# Designing an antibody against a lipoyl-binding domain

The target is a lipoyl-binding domain-containing protein from Bacillaceae.

Target sequence: MLAEQVISPCHGEVKEVFVHNGDYIYEWETLFVIKGEETEAEVSIGISGNVKKLYIKKGDRVAPKMVLATLEDDMVISGSD

Starting antibody, each chain numbered sequentially: VH: QVQLVQSGAEVKKPGSSVKVSCKASGGRFRLFTISWVRQAPGQGLEWMGWISSIRGKTNYAQKFQGRVIITADESSNTAYMELNSLKSEDTAVYYCAKVAGLDYSPSTGDANLQLAIWGQGTMVTVSS VL: DIVLTQTPLSLPVSLGDQASISCRSSQSLLNLFGDNYLHWYLQKPGQSPKLLIYKASNRASGVPDRFSGSGSGTDFTLKISRVEAEDLGVYFCSQGLHGGTITFGAGTKLELK

Predicted complex (target, then binder):
Amino acid sequence: MLAEQVISPCHGEVKEVFVHNGDYIYEWETLFVIKGEETEAEVSIGISGNVKKLYIKKGDRVAPKMVLATLEDDMVISGSD
Amino acid sequence: QVQLVQSGAEVKKPGSSVKVSCKASGGRFRLFTISWVRQAPGQGLEWMGWISSIRGKTNYAQKFQGRVIITADESSNTAYMELNSLKSEDTAVYYCAKVAGLDYSPSTGDANLQLAIWGQGTMVTVSS
Amino acid sequence: DIVLTQTPLSLPVSLGDQASISCRSSQSLLNLFGDNYLHWYLQKPGQSPKLLIYKASNRASGVPDRFSGSGSGTDFTLKISRVEAEDLGVYFCSQGLHGGTITFGAGTKLELK
């Protein structure tokens, strides 16, 4: 229920997917690369946790704000020193 | 969580070189973009360059072009910044920082460069 | 060349005051996706800078809600609704859009009166 969503920033094609369902990810880790006409975007999110569900694969077309994955947040506070 | 741990302080003579290391733990280092920023004593922040292993690309600030070499070693999860031909004005704390994501435009070269995670800094003192 | 102009450079406050810091860019920081690539960092004495606000208005994880960022294009503001002792230090704005480069403002020192 309290899943965080990873959304696409742009129109494009999924060039790379670096994660799978159940993988642990760190805050700001690159999860996907989206290739658009004039840009490539490295998609990340500022939380850590496990990938709850992955909705895309390499080659899929995406649009802005499209949900690419959901995460189960592990409540880790960013800003460690 | 991702952590960046830098090499220790160095004292150098003018005309020499320094190579500062930045070891990452957590995450997938080969996917990181690492930026280097310095801060002279009592001064503001000055960007030096970044490296993206996934893109096979480096980008250097014009001021440091030709003097700085930024590299990464995936086998040790370590990025390096080498600054050559040191002068006294190169005395500074040198930071590495992980970029959160790199939204890159090949046509313009524009990119998002938010520095989400910082190393502890490495003091480099250049004195005669 | 992007120039970021922060005002003020020094901001003396009493604890509990509202504080406001301005950052103005010589060029628009609005990207093709509608995001403003203007970021705020706090550097406490003797520490590394820490990301405070990214993309103009988003608080980084662990940043208290008394911090807010606003603005678009060329004019940006960081506000602290009630200054606490832990908020003291130097605030830098940065741009990371144009030419794949990073530019920092000169910094604003938040200090006690």

All structures and outcomes here are a model's predictions, not laboratory measurements.

## Heavy CDR3 and its neighbors

Design 1 introduced heavy S105->D / light L32->I into the starting antibody. Heavy S105 had hydrogen-bonded to the backbone of target E38, and light L32 had grazed E38 and T39. The design underperformed in silico, and the model could not place it reliably, so the responsible mutation was unclear.

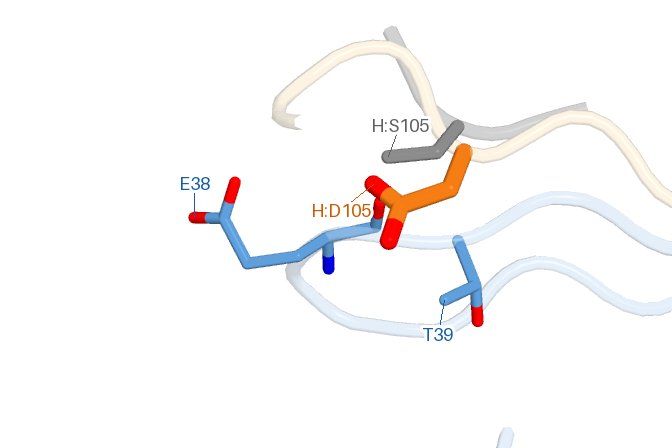
Heavy S105->D beside target E38 and T39, with the old side chain gray, the new one orange and target residues blue. Throughout, dashed lines are the polar contacts of just the one model drawn; the text follows the consensus of the predictions, so the two can differ.

Design 2 tried heavy G101->R / S107->L. The glycine had lightly touched target E42 and S44, and the serine had brushed E38. This pair underperformed the starting antibody in silico. Its position was uncertain, though arginine might have been too bulky for a site that held glycine.

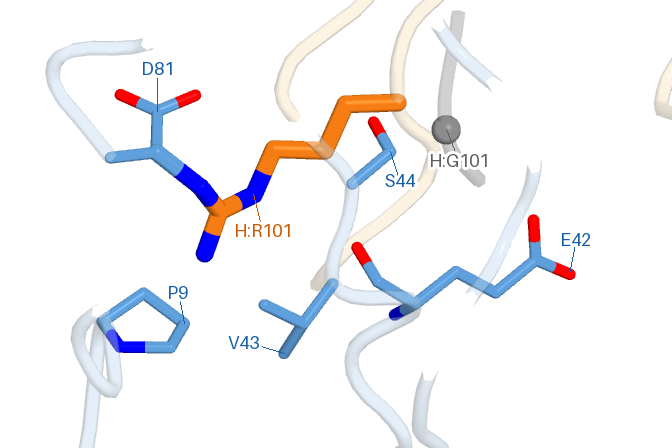
Heavy G101->R with target P9, E42, V43, S44 and D81.

Design 3 combined heavy R28->Y / Y104->H. R28 had rested against target F18, hydrogen-bonded to its backbone and formed a salt bridge with E29, while Y104 had paired backbones with target E40. In silico it underperformed. No dependable arrangement emerged, but tyrosine cannot supply arginine's positive charge, making the lost salt bridge a plausible cause.

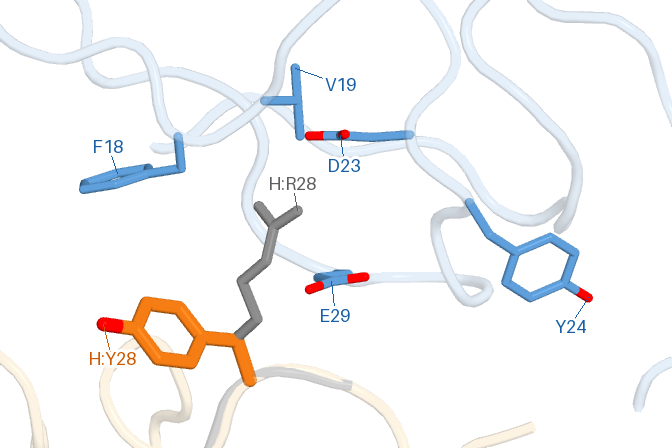
Heavy R28->Y, laid onto the earlier design's pose, with target F18, V19, D23, Y24 and E29.

Design 4 carried heavy D103->I / heavy S105->D / light L32->I. Heavy D103 had leaned on target A41, and the other two residues had met the target around E38. It underperformed in silico, leaving the starting antibody as the current lead. The placement was again unreliable, and because it included both mutations of design 1, it revealed little about heavy I103.

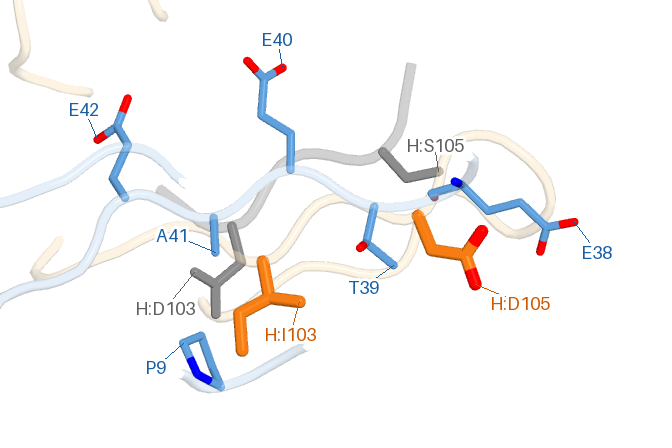
Heavy D103->I / S105->D with target P9, T39, E38, E40, A41 and E42.

Design 5 made heavy K57->I / A100->G / D103->I / Y104->F. K57 had no steady contact, A100 lay against target W28, D103 against A41, and Y104 shared a backbone hydrogen bond with E40. It outperformed the starting antibody in silico by a wide margin and became the current lead. Heavy I103 now covered target P9 and T39 as well as A41, F104 kept the backbone bond, G100 only skimmed W28 and S44, and I57 stayed clear. Isoleucine probably suited this largely nonpolar patch better than a charged aspartate, and glycine may have let the loop settle closer, but no mutation was isolated.

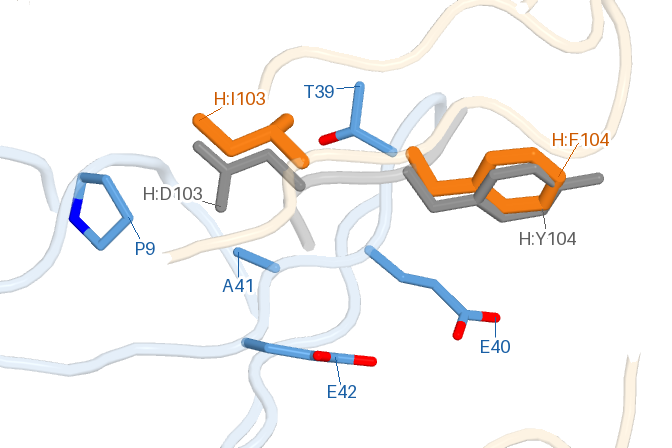
Heavy D103->I / Y104->F with target P9, T39, E40, A41 and E42.

## Heavy CDR1 and CDR2 near target E42 and F18

Design 6 tested heavy R55->Q / G100->T. R55 had formed salt bridges with target E40 and E42, and G100 had sat lightly by W28 and S44. The design underperformed the current lead heavily in silico. Heavy Q55 hardly reached either glutamate, while T100 pressed on W28 and heavy S107 gained a hydrogen bond to E38. Neutral glutamine likely served the acidic pair poorly, though crowding at heavy position 100 could also have contributed.

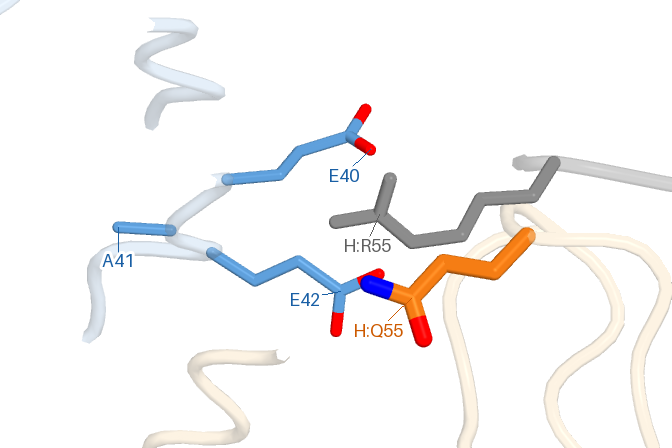
Heavy R55->Q with target E40, A41 and E42.

In design 7 the mutations were heavy T33->S / S53->L. T33 had hydrogen-bonded to target E42, whereas S53 had no lasting contact. It outperformed in silico and took over as the current lead. Heavy S33 only brushed E42, L53 remained off the target, and heavy L31 lost a backbone hydrogen bond to target T30. The contacts did not explain the gain.

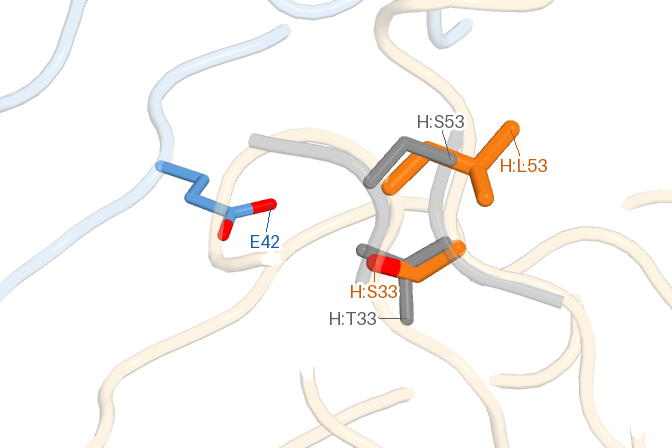
Heavy T33->S / S53->L near target E42.

Design 8 brought in heavy R30->Y / S33->Y, replacing residues that had just grazed target F18 and E42, respectively. It underperformed badly in silico. Heavy Y33 nevertheless lay against E42 and hydrogen-bonded to it, and Y30 still grazed F18. Added contact did not mean better predicted binding: the ring at 33 may have crowded its neighbors, or the acidic target may have favored the positive charge at 30.

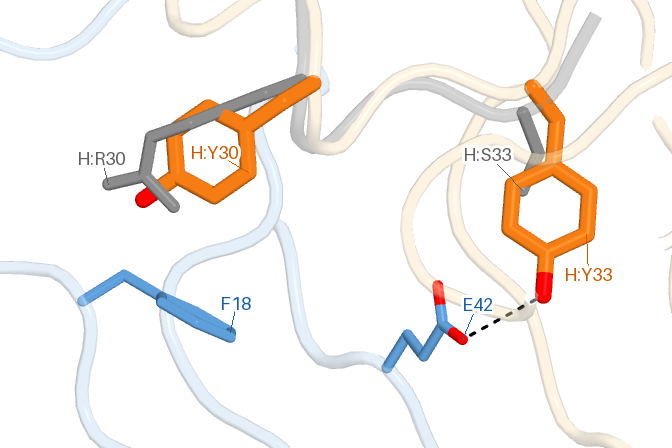
Heavy S33->Y / R30->Y with target F18 and E42.

## Around target W28 and the E38 to E42 stretch

Design 9 made heavy L31->W / Q114->F, where leucine had rested on target F18 and glutamine on W28. In silico it was roughly level with the current lead and was not adopted. Both new rings kept those partners, and heavy I103 regained target A41, but heavy R28 no longer lay against F18. Both sites seemed to accept aromatic bulk without a net benefit.

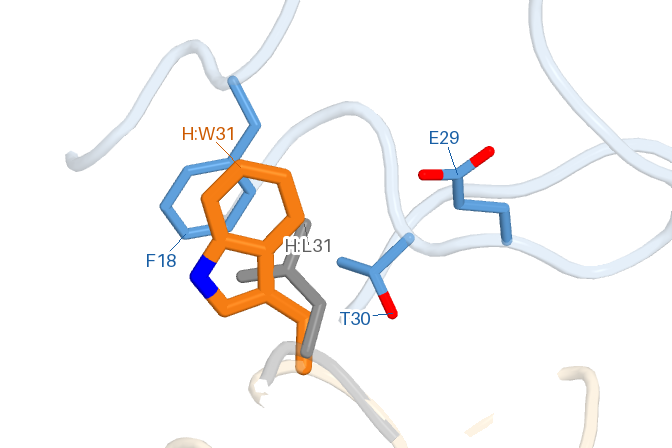
Heavy L31->W with target F18, E29 and T30.

Design 10 paired heavy F104->W / A116->P. F104 had bonded to target E40 backbone to backbone, and A116 had touched W28. The result was about even in silico, so the current lead stayed. Both contacts survived, and heavy S33 and S52 gained hydrogen bonds to target E42, while heavy I117 left W28. Heavy position 104 probably tolerated different rings because its bond used the main chain.

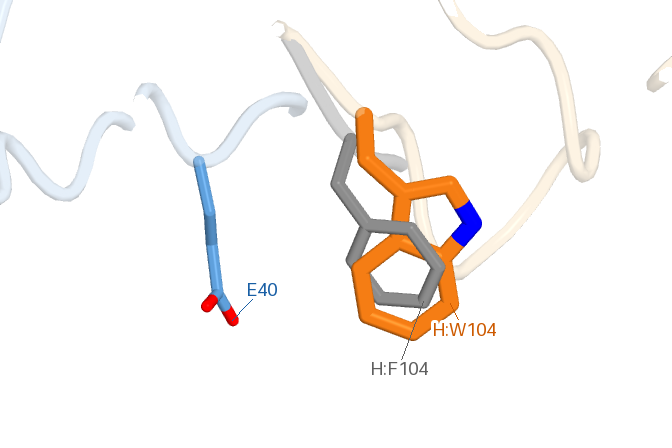
Heavy F104->W beside target E40.

Design 11 consisted of heavy L53->S / I103->D / Q114->E. L53 had been off the target, I103 against target P9 and T39, and Q114 against W28. A large underperformance followed in silico. Heavy D103 only skimmed P9, E40 and A41, E114 nearly lost W28, and S53 made no steady contact. Two carboxylates had weakened packing beside an acidic surface, a likely cost that agreed with design 5, although the reversal at heavy 53 may also have mattered.

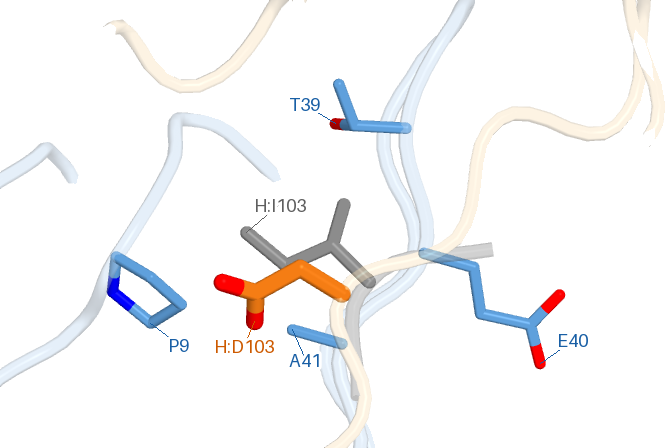
Heavy I103->D with target P9, T39, E40 and A41.

## The rim and center of the heavy-chain contact

Design 12 introduced heavy F32->Y / T58->I / S105->D. Neither F32 nor T58 had steadily touched the target, and S105 by then only brushed target E38. This combination outperformed in silico and became the current lead. Heavy Y32 and I58 stayed off the target, D105 grazed E38 and T39, and heavy V2 gained contact with target E27. These small shifts offered no clear explanation. D105 was evidently acceptable here, so the outcomes of designs 1 and 4 may have reflected light I32 or the different background.

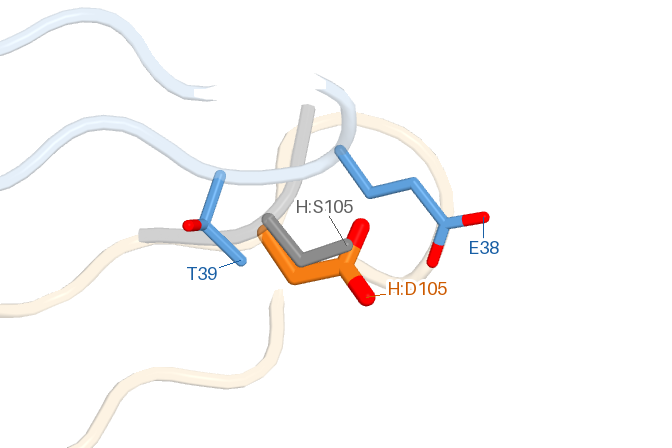
Heavy S105->D with target E38 and T39.

Design 13 changed heavy G100->M / L102->H / D105->L / Q114->I. G100 had skimmed target W28 and S44, L102 had lain on E42 and paired with its backbone, D105 had grazed E38 and T39, and Q114 had rested on W28. It underperformed sharply in silico. Heavy M100 met W28, H102 kept its E42 contacts and L105 met T39, but I114 lost W28, I103 lost P9 and V2 lost E27. As in design 6, a side chain at heavy 100 may have displaced the loop.

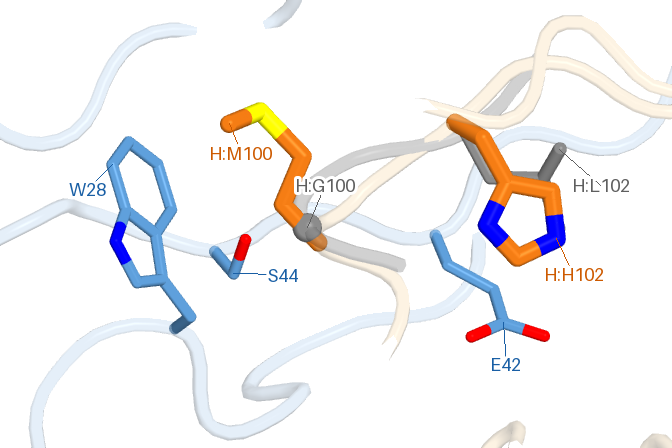
Heavy L102->H / G100->M with target W28, E42 and S44.

Design 14 combined heavy G26->S / heavy R28->M / heavy G100->K / light Y54->A. The glycines had lightly touched the target, G26 at Y26 and G100 at W28 and S44. Heavy R28 had held target F18 and E29, and light Y54 had lain against W28. In silico the design underperformed by a wide margin. The model found no trustworthy placement, perhaps because the mutations together removed a salt bridge, took a ring away from W28 and filled heavy position 100.

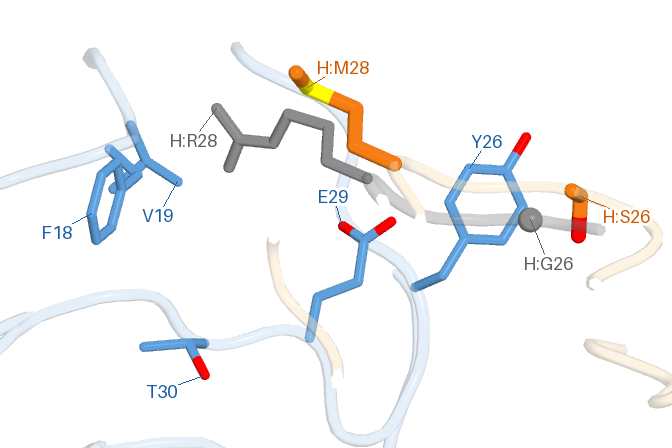
Heavy R28->M / G26->S with target F18, V19, Y26, E29 and T30.

Design 15 tried heavy R30->T / I54->V / K98->R / G101->I. R30 had grazed target F18 and I54 had rested on it, K98 had hydrogen-bonded to the backbone of W28, and G101 had used its own backbone to bond to S44. It underperformed the current lead in silico. Heavy V54 reached F18, T30 and E42, and R98 kept its bond, but heavy T30 left the target and V2 lost E27. Heavy I101 traded the S44 bond for contact with P9. Together with design 2, this hinted that glycine suited that part of the loop.

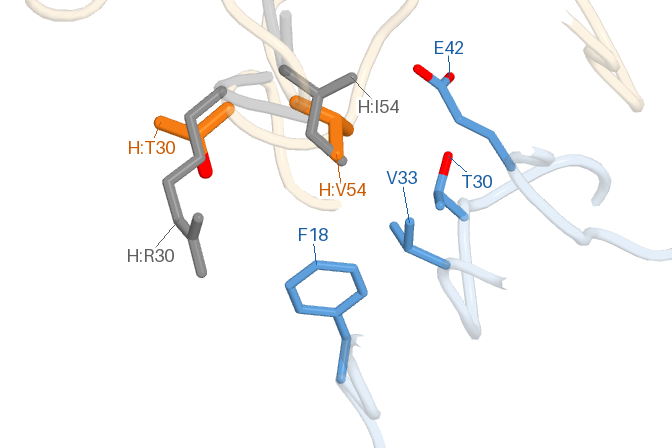
Heavy I54->V / R30->T with target F18, T30, V33 and E42.

Design 16 made heavy L102->I / heavy A116->T / heavy I117->T / light Y37->V. Heavy L102 had lain along target E42 and bonded to its backbone, A116 and I117 had both touched W28, and light Y37 had brushed P9. It underperformed markedly in silico. Heavy I102 and T116 kept their contacts, but heavy T117 and light V37 lost theirs, and heavy G101 and V2 let go of target S44 and E27. Polar threonines probably made a poorer cover for the tryptophan, though the mutations could not be separated.

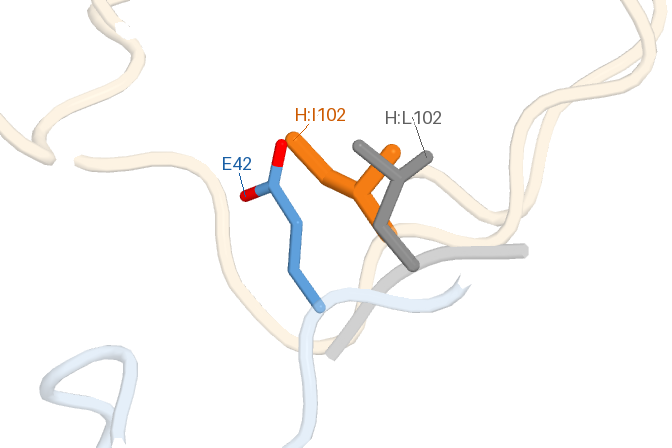
Heavy L102->I beside target E42.

## The whole interface

Design 12 was the best overall, far outperforming the starting antibody in silico with a confidently predicted interface. It carried heavy F32->Y / T33->S / S53->L / K57->I / T58->I / A100->G / D103->I / Y104->F / S105->D.

Final sequence: VH: QVQLVQSGAEVKKPGSSVKVSCKASGGRFRLYSISWVRQAPGQGLEWMGWISLIRGIINYAQKFQGRVIITADESSNTAYMELNSLKSEDTAVYYCAKVGGLIFDPSTGDANLQLAIWGQGTMVTVSS VL: DIVLTQTPLSLPVSLGDQASISCRSSQSLLNLFGDNYLHWYLQKPGQSPKLLIYKASNRASGVPDRFSGSGSGTDFTLKISRVEAEDLGVYFCSQGLHGGTITFGAGTKLELK

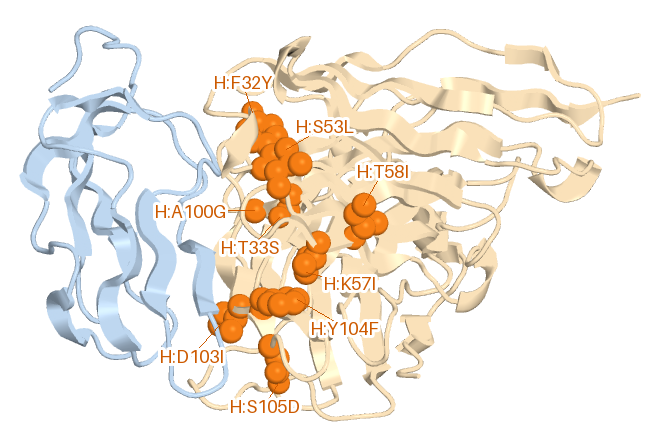
The final complex, with the target pale blue, the binder pale orange and side chains that differ from the start as orange spheres.

Because mutations always came in groups, the preferences at single positions remain inferences. The predictions favored a largely nonpolar surround for target W28, supplied by heavy Q114, A116 and I117 and light L51 and Y54, with heavy K98 bonding to its backbone. They favored positive charge opposite the glutamates: heavy R28 for target E29, and heavy R55 for E40 and E42. Hydrophobic side chains suited the other patches, with heavy I103 on target P9 and T39, heavy L31 and I54 on F18, and light F33 on C10, H11 and P64.

Heavy CDR3 held the target's E40 to S44 stretch through backbone bonds from G101, L102 and F104. The predictions favored glycine at heavy 100 and 101 and allowed different aromatic rings at 104. They argued against replacing heavy R28 or R55, placing acids at heavy 103 or 114, adding bulk at heavy 33, and stripping nonpolar cover from target W28.